# Designing a minibinder against a TolB-like protein

A tryptophan on a strand, with phenylalanines for company, marks the site studied here. The target is a TolB-like translocation protein from Actinomycetes, possibly just one domain of it, and the binder is a 68-residue miniprotein with three helices. Every structure and binding effect described here is computed, and none is measured.

Target sequence: MRRAWLALAAALLLGTAATVYMTHTATPTPAVPPTSLRSGQLYFRDGGGQVASVAPADPGGSRQQSGLRCDRFAAAWPTAVCLTADVTNGLPTTTAVILDRDLRETRRLHLAGIPSRAGVSPSGRMVAWTVFVTGDSYNQGGFSTWTGILDTRTGYVVTNIENIHLYLTGGRHHAADVNYWGVTFAADDTTFYATVSTRGKTYLVRGDYAAWEARAVLAGVECPSLSPDATRVVYKKPAPGRVPWRLAVLDLRTLRSVDLAEPQGVDDQAIWLDDRTVAYARDGDVYALAADGTGAPRMLVRDASSPTPPLTPR

Starting binder: DVSDAQAEAMADFLLRIMDRREIERLASRYLAEDDGGGDDPLANLSSEARAYLEFLVAAFRKWRRRRR

Backbone model:
């Protein structure tokens, strides 16, 4: 009863978008072919759910439409991933489409559940995603994450990294409530960081794809994004009081953090524009901010969310 | 059969790993599966599909409460 009222209220907030969505979801128009990935461009989802790009140096300039509609988009030259939920025919599923530099499909994966996050390693080789799955009754909330990794060079897919050898401070850890998200790879395509949740706590883990291990680094570091030089992560720091998240940057050598000069809570994963600047969504717009705790937020892209790093060739 | 406590825990988790625009968009798409009949716009969803929508709606409701 109460939930049905809230669902109806949500529908009213979105107006009649549902009808348009039902007829046009995830179908690019035949008259506009997909464009190539544009070197140097920053990609984002606009207010209508389309994937577009701008030049980072002139973000108020012309927006370039990609012809894609994705629920989650991530890219690093020359690879992109588009996650699309299908909720129209019963249980939700997620399709992960891997795209090359010409935005042509190279791989398609059919996943259960709804999309959460996606990422592409700086080299474009490793693709990661997370979906939410219900029906696994082992978790306190009746949900779990499935986090997968594709190695585009070999074609090998890990459908759920839950079997990775996880080490916490007490040694090897096994639990049914282990959930991973926020995978962010280093340029070596072997080292990655992620958030793990288990036993009511969250941790930053350092993963080794080759050794198939993940080791806890620090508690309370969530949704990390690795800097281009791999020395720091920008992350969502749990905060007491009325602002439940603030942006912070963790130095991976010293394990010291600096809080960023964003006074408001941020519910999206931040990314790096370069080694000194991060970008993130706030209040329906994308902002840029210094990564050293100085400065103030500057609007970068209006009516946008989920920015990617600028796509630079290696 | 999702308790209020489970819905709150799910909302907290979803708010950690999804942005609000994705949550709102997916919730809207579930509501569009309703054929427009009846008092319960969710009547046509399976119990598992309804659980996903309940997670999304709970996350949105919790976000609204935090904004005050």
């Amino acid at each position: 009863m109460r939930r049905a009222w809230l669902a109806l209220a949500a529908a009213l907030l979105l107006g009649t978008a549902a009808t348009v969505y039902m007829t046009h979801t995830a179908t690019p128009t035949p008259a506009v072919p997909p464009t190539s990935l544009r070197s140097g461009q920053l990609y984002f989802r606009d207010g209508g759910g389309q994937v577009a790009s701008v030049a980072p140096a002139d973000p108020g300039g012309s927006r370039q439409q990609s012809g894609l509609r994705c629920d989650r988009f991530a890219a690093a030259w020359p690879t992109a991933v588009c996650l699309t939920a299908d909720v129209t025919n019963g249980l939700p599923t997620t399709t992960a489409v891997i795209l090359d530099r010409d935005l042509r499909e190279t791989r398609r994966l059919h996943l259960a559940g709804i999309p959460s996050r996606a990422g592409v390693s700086p080299s474009g080789r490793m693709v990661a995603w997370t979906v939410f799955v219900t029906g696994d009754s082992y978790n306190q909330g009746g949900f779990s994450t499935w986090t997968g990794i594709l190695d585009t060079r070999t074609g090998y897919v890990v459908t759920n990294i839950e079997n990775i050898h996880l080490y916490l401070t007490g040694g090897r850890h096994h639990a049914a409530d282990v959930n991973y998200w926020g995978v962010t790879f280093a340029a070596d395509d072997t080292t990655f960081y992620a958030t793990v949740s288990t036993r009511g706590k969250t941790y930053l883990v350092r993963g080794d794809y080759a050794a198939w291990e993940a080791r806890a680094v620090l508690a309370g570091v969530e949704c990390p994004s690795l800097s281009p030089d791999a020395t720091r992560v920008v992350y969502k720091k749990p905060a007491p009081g009325r602002v439940p998240w603030r942006l912070a940057v963790l130095d991976l050598r010293t394990l010291r953090s600096v809080d960023l000069a964003e006074p408001q809570g941020v519910d999206d994963q931040a990314i790096w524009l370069d080694d000194r600047t991060v970008a993130y969504a706030r209040d329906g717009d994308v902002y840029a901010l210094a990564a050293d705790g100085t400065g103030a937020p500057r609007m970068l892209v209006r009516d946008a969310s989920s920015p990617t790093p600028p796509l630079t060739p290696r | 059969d999702v308790s209020d406590a489970q819905a709150e825990a799910m909302a907290d988790f979803l708010l950690r790993i999804m942005d609000r625009r994705e949550i709102e968009r997916l919730a809207s798409r579930y509501l569009a599966e309703d054929d427009g009949g009846g008092d319960d716009p969710l009547a046509n969803l399976s119990s598992e599909a309804r659980a996903y929508l309940e997670f999304l709606v709970a996350a949105f409701r919790k976000w609204r409460r935090r904004r005050r």

All mutations are in the binder. Each variant is made from, and compared with, the best design so far, called the parent.

## From the end of helix 1 into helix 2

Q: How should the p.Arg16Phe variant rank against the parent in predicted binding?

A: Below it. Arg16, in helix 1, forms a salt bridge with the target's Glu222, makes a backbone hydrogen bond to Lys236 and rests against Trp245. The variant cannot be placed on the target with confidence, so its contacts are unknown. Phenylalanine cannot pair with a carboxylate, which may explain the loss.

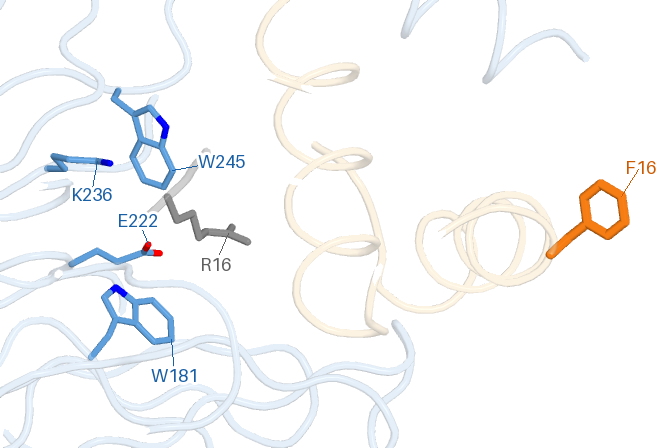
The p.Arg16Phe variant laid onto the parent's pose near Trp181, Glu222, Lys236 and Trp245, with the old side chain gray, the new one orange and target residues blue. The close-ups each come from a single predicted structure, whose polar contacts are dashed; the discussion ignores those that don't recur across predictions.

Q: Is p.Asp19Thr predicted to let the binder engage the target more strongly?

A: Yes, more strongly. Asp19, in the loop after helix 1, pairs with the target's Arg72 but also sits beside the negatively charged Asp268. Thr19 gives up the salt bridge and lies against Asp267 and Asp268. The pose shifts, and the binder's Glu22 gains a salt bridge to Arg117, though it also nears Asp268. A neutral residue probably suits this acidic loop better. This variant becomes the parent.

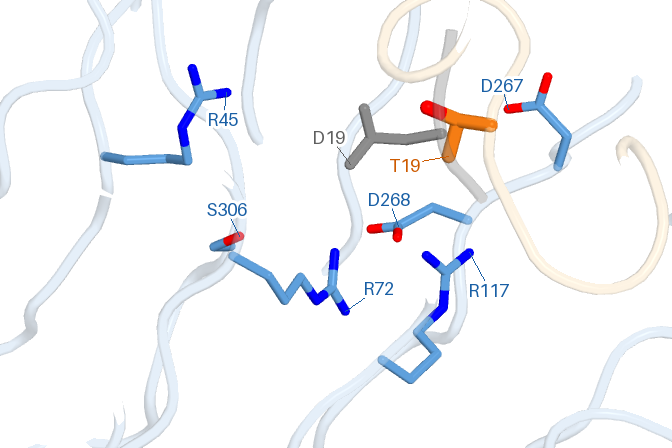
The p.Asp19Thr mutation with the target's Arg72, Arg117, Asp267 and Asp268.

Q: Should the p.Ser28Arg variant be considered a predicted downgrade from the parent?

A: No, an upgrade. Neither serine nor arginine at this helix 2 position holds a steady contact with the target. Elsewhere, the binder's Tyr52 gains contacts with Phe132 and the backbone of Thr134, and its Glu22 no longer sits close to Asp268. Any benefit seems indirect, and the contacts do not reveal its cause. The mutation is carried forward.

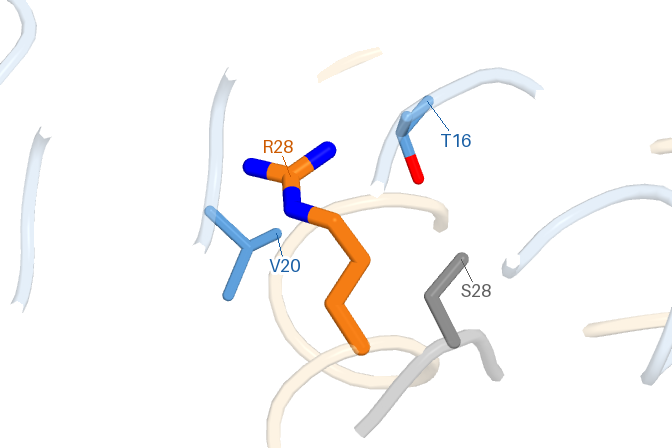
The p.Ser28Arg mutation with the target's Thr16 and Val20.

## Across the binder's helices

Q: Would p.Arg21Ala + p.Glu48Arg + p.Tyr52Asn + p.Val57Leu make the binder better?

A: Probably yes, according to the prediction. In helix 2, Ala21 abandons the arginine's contacts with the target's Asp283 and Gly284. In helix 3, Arg48 loses the glutamate's contact with Leu91, and position 57 has no steady partner before or after. Tyr52 spreads over the target's Pro92, Gly113, Phe132 and Thr134, whereas the smaller Asn52 touches only Thr134, with a backbone hydrogen bond.

The pose shifts, and helix 1 gains contacts: Met10 with the target's Phe132, Leu15 with Trp245, and Arg16 with Trp181. Shedding bulk may let the binder settle better, but no single mutation can be credited. All four enter the parent.

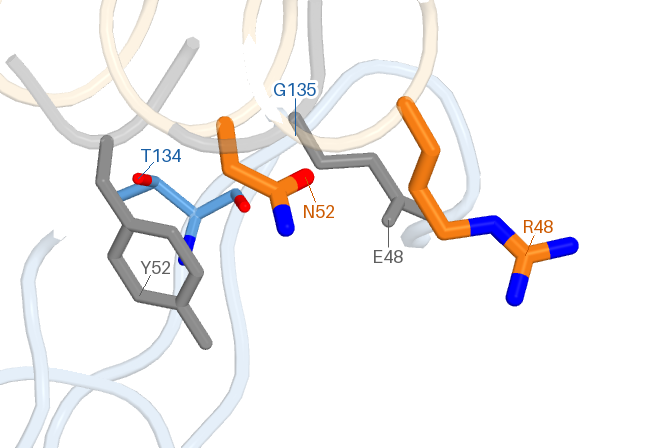
The p.Tyr52Asn and p.Glu48Arg mutations with the target's Thr134 and Gly135, the old binder laid onto the new pose.

Q: Where does the p.Asp1Met variant stand relative to the parent in predicted binding?

A: Level with it. The binder's first residue has no lasting contact with the target as either aspartate or methionine. The binder's Phe13 slips off Asn179 and its Leu15 off Trp245, apparently at little cost. The parent stays.

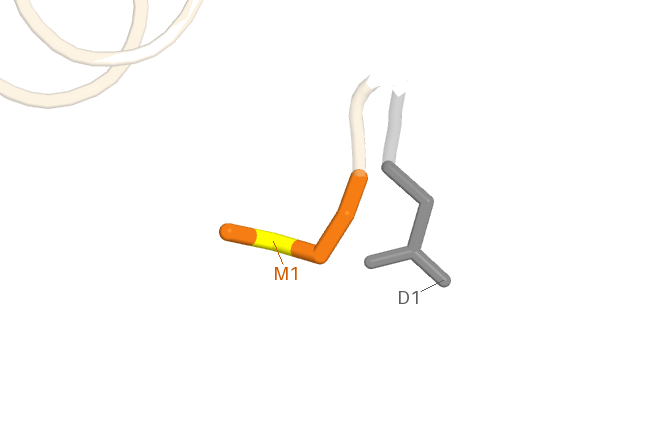
The p.Asp1Met mutation, with no target residue near enough to draw.

Q: Does p.Ala9Tyr + p.Phe13Tyr + p.Leu26Asp + p.Leu56Ile give the target a stronger predicted partner than the parent?

A: No, a much weaker one. In helix 1, Tyr9 leans on the target's Phe143, which alanine only grazes. Tyr13 keeps the contacts with Phe132, Phe143 and Trp181 and hydrogen-bonds to Asn179, but loses Thr145. In helix 2, Asp26 trades leucine's packing on Ile114 and Pro115 for a salt bridge with Arg72. In helix 3, Ile56 keeps Pro92 and Thr134 but loses Ile114, Phe132 and the backbone hydrogen bond to Thr134.

The new polar bonds seem a poor exchange for the lost nonpolar packing, although the blame cannot be divided. None of the four is kept.

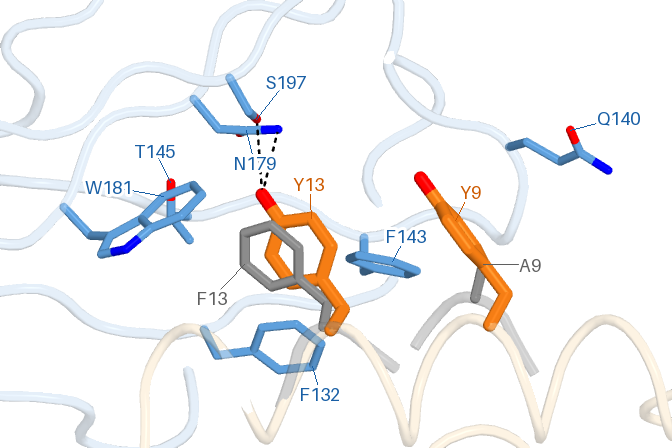
The p.Phe13Tyr and p.Ala9Tyr mutations with the target's Phe132, Phe143, Thr145, Asn179 and Trp181.

## Helix 3 and the target's Pro92

Q: How should the p.Leu53Phe variant rank against the parent in predicted binding?

A: Below it. Leu53 rests on the target's Pro92, and phenylalanine extends that contact to Gly90 and Leu91. Further along the helix, however, Phe55 loses the target's Gly135, and Leu56 loses its backbone hydrogen bond to Thr134. The ring may nudge helix 3 out of place, so touching more residues need not help. Leucine stays.

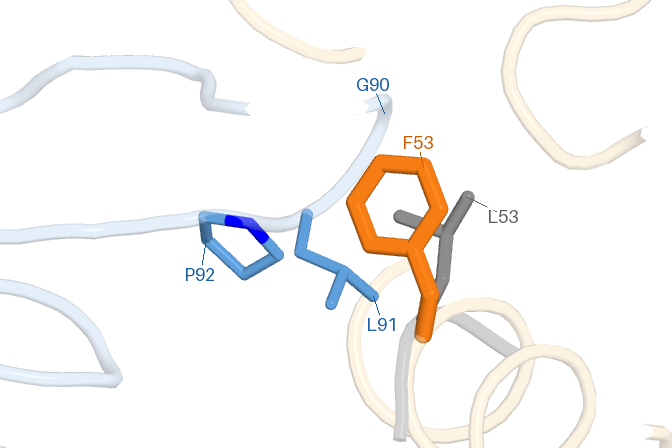
The p.Leu53Phe mutation with the target's Gly90, Leu91 and Pro92.

Q: Is p.Leu56Phe predicted to let the binder engage the target more strongly?

A: No, less strongly. Both side chains touch the target's Pro92, Ile114, Phe132 and Thr134, but with phenylalanine the backbone hydrogen bond to Thr134 disappears, and the binder's Phe55 leaves Gly135. The earlier variant containing Ile56 also lacks that bond. Since all three residues are hydrophobic, shape probably matters here. Leu56 is retained.

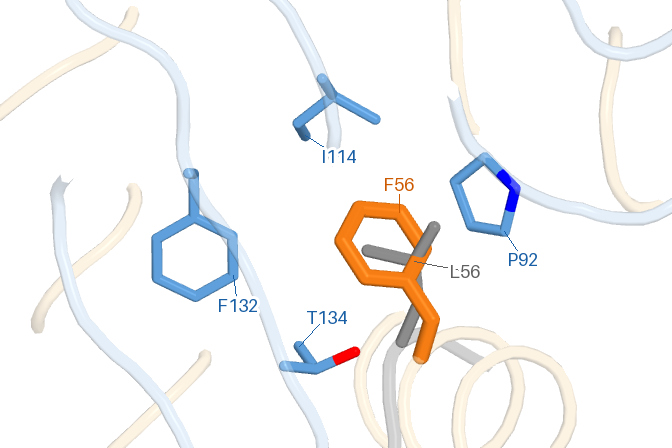
The p.Leu56Phe mutation with the target's Pro92, Ile114, Phe132 and Thr134.

## Helix 1 and the target's aromatic residues

Q: Should the p.Leu14Tyr variant be considered a predicted downgrade from the parent?

A: Yes, a large one. Leu14 lies against the target's Phe132, and tyrosine reaches Ile114 as well. Despite some gains elsewhere, the binder's Arg16 loses its backbone hydrogen bond to Trp181, Met18 leaves Ser116, and Tyr30 leaves Pro92. A large ring with a polar tip probably crowds this nonpolar patch and displaces its neighbors. The parent is unchanged.

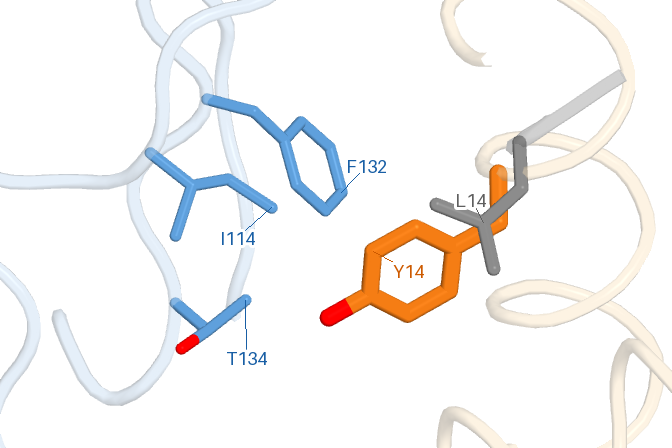
The p.Leu14Tyr mutation with the target's Ile114, Phe132 and Thr134.

Q: Would p.Leu15Gln make the binder better?

A: Probably not; predicted binding looks unchanged. Glutamine lies against the target's Trp245 as leucine does, though the backbone hydrogen bond to Lys236 is lost. The position seems to tolerate a polar side chain of similar size. Without a gain, the mutation is not adopted.

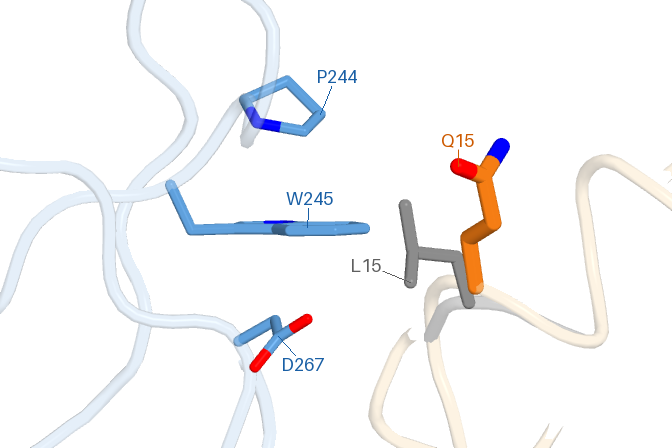
The p.Leu15Gln mutation with the target's Pro244, Trp245 and Asp267.

Q: Where does the p.Ile17Met variant stand relative to the parent in predicted binding?

A: Far behind it. Ile17 fits among the target's Ser116, Phe132, Thr145 and Trp181, with backbone hydrogen bonds to Ser116 and Arg117. Methionine loses the packing on Ser116 and the bond to Arg117, and helix 3 loses contacts with Thr134 and Gly135. Isoleucine branches right next to the backbone, and may fill this pocket in a way that a flexible, unbranched chain cannot. Isoleucine stays.

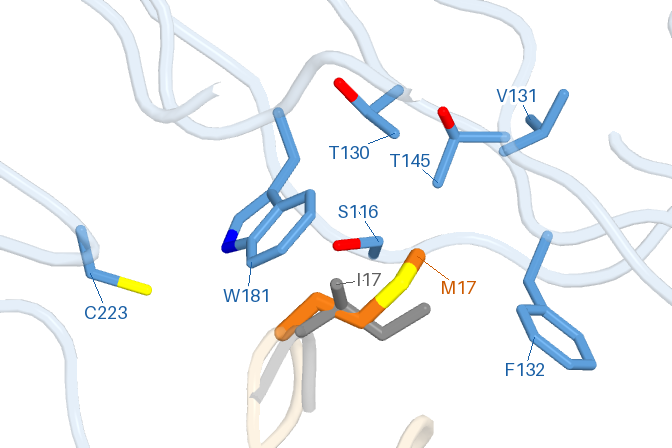
The p.Ile17Met mutation with the target's Ser116, Phe132, Thr145 and Trp181.

## Helix 2 and the surfaces on either side

Q: Does p.Arg29Tyr give the target a stronger predicted partner than the parent?

A: No, a weaker one. In the parent, Arg29 of helix 2 only brushes the target's Ala85 and Val87. Tyrosine settles onto Val87, while the binder's Leu15 leaves Trp245 and its Leu56 loses the backbone hydrogen bond to Thr134. Removing a positive charge near the target's Asp71 could matter, but the contacts give no clear explanation. Arg29 remains.

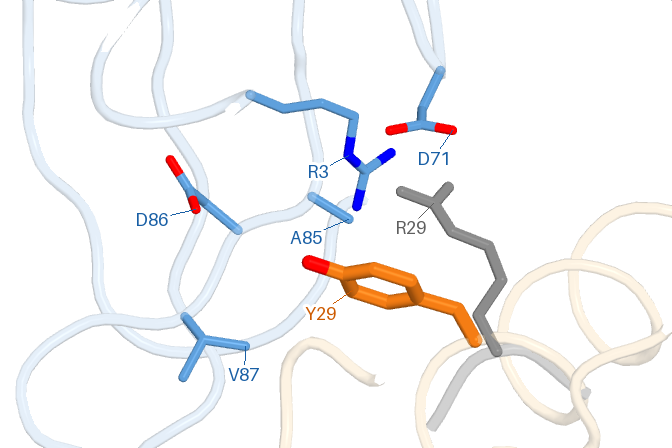
The p.Arg29Tyr mutation with the target's Asp71, Ala85, Asp86 and Val87.

Q: How should the p.Ile17Leu + p.Arg20Val + p.Arg29Lys + p.Leu45Ala variant rank against the parent in predicted binding?

A: Far below it. Leu17 keeps both backbone hydrogen bonds but, like methionine, fails to pack on the target's Ser116. At the start of helix 2, Val20 keeps a backbone hydrogen bond to Asp267 but loses arginine's salt bridge to it and the contact with Val243. Lys29 gains a salt bridge with Asp71 and a hydrogen bond to the backbone of Ala85. Ala45, in a loop, sits more closely on Gly90 than leucine does.

The pose shifts, with the binder's Met18 leaving Ser116 and its Leu26 leaving Ile114. Positions 17 and 20 are plausible culprits, but neither is isolated here. The parent stands.

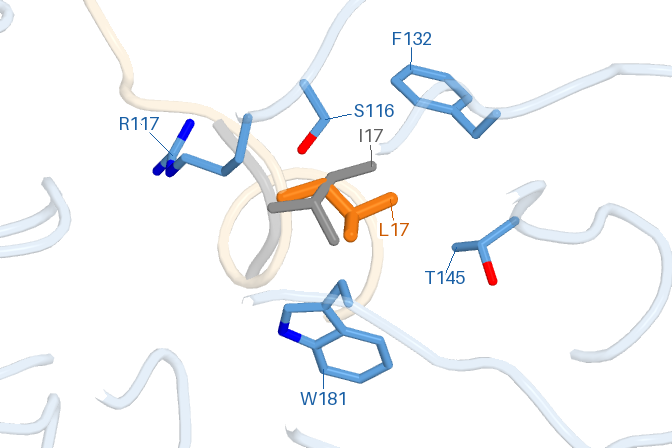
The p.Ile17Leu mutation with the target's Ser116, Arg117, Phe132, Thr145 and Trp181.

Q: Is p.Met10Ser + p.Phe13Ser + p.Arg20Met + p.Tyr30Thr predicted to let the binder engage the target more strongly?

A: No, much less strongly. In helix 1, Ser10 only skims the target's Phe132, Thr134 and Phe143, which methionine covers. Ser13 still touches Phe132 and Phe143 but no longer reaches Thr145, Asn179 or Trp181. In helix 2, Met20 loses the Asp267 salt bridge, and Thr30 gives up Pro92 and scarcely meets Val87. Small polar side chains probably leave these hydrophobic surfaces poorly covered, though each mutation's share is unknown. None is carried forward.

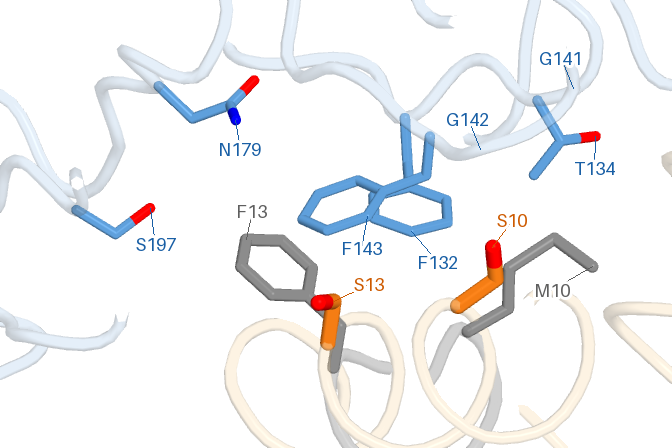
The p.Phe13Ser and p.Met10Ser mutations with the target's Phe132, Thr134, Phe143 and Asn179.

Q: Should the p.Ile17Phe + p.Arg25Lys + p.Arg29Tyr + p.Phe55Ile variant be considered a predicted downgrade from the parent?

A: Yes, a large one. Phe17 keeps its backbone hydrogen bonds but also stops packing on the target's Ser116. In helix 2, Lys25 preserves the salt bridge with Asp71 but loses the hydrogen bond to its backbone. Tyr29, unfavorable on its own, packs and hydrogen-bonds against Val87. In helix 3, Phe55 covers the target's Thr134, Gly135, Asp136 and Gly142, whereas Ile55 only grazes Gly141. A flat ring may suit that glycine-rich surface, but several mutations could contribute to the drop. The parent is kept.

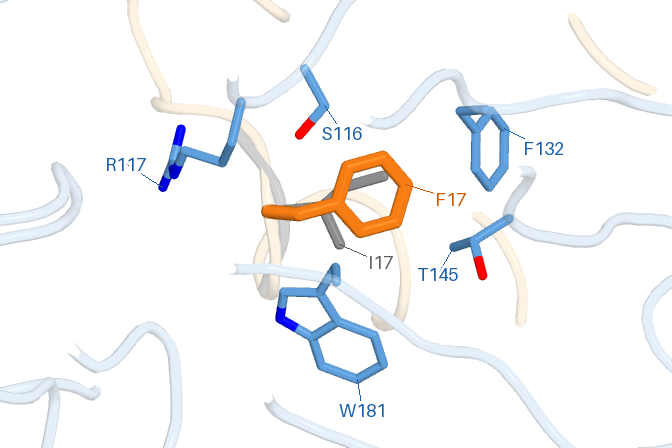
The p.Ile17Phe mutation with the target's Ser116, Arg117, Phe132, Thr145 and Trp181.

## What this target wants from a binder

The best design carries p.Asp19Thr + p.Arg21Ala + p.Ser28Arg + p.Glu48Arg + p.Tyr52Asn + p.Val57Leu. It is predicted to bind far better than the starting design, and its interface is modelled with confidence.

Final binder: DVSDAQAEAMADFLLRIMTRAEIERLARRYLAEDDGGGDDPLANLSSRARANLEFLLAAFRKWRRRRR

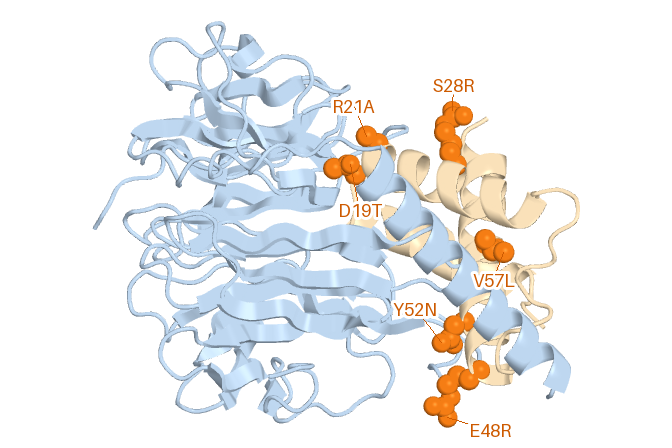
The whole final complex, with the target pale blue, the binder pale orange and side chains that differ from the start as orange spheres.

The predictions favor a closely fitted hydrophobic core, with the binder's Met10, Phe13, Leu14 and Ile17 covering the target's Phe132, Phe143 and Trp181. Position 17 appears to need isoleucine's shape: every replacement loses packing on Ser116, although only methionine is tested alone. Positions 14, 53 and 56 prefer leucine to the aromatic rings tried. Evidence for the binder's Leu26 on Ile114, Tyr30 on Val87 and Pro92, and Phe55 over Gly135 is less direct, coming from combined mutations, as it does for Met10 and Phe13.

Around this core, the predictions favor Arg16 facing the target's Glu222 and a neutral threonine at position 19 beside Asp267 and Asp268. The best design also pairs its Arg20 with Asp267, Glu22 with Arg72, and Arg25 with Asp71. Positions 1 and 15 tolerate the changes tried.

The predictions discourage adding bulk merely to gain contacts, placing an acid beside the target's acidic loop, and giving up hydrophobic packing for small or charged side chains.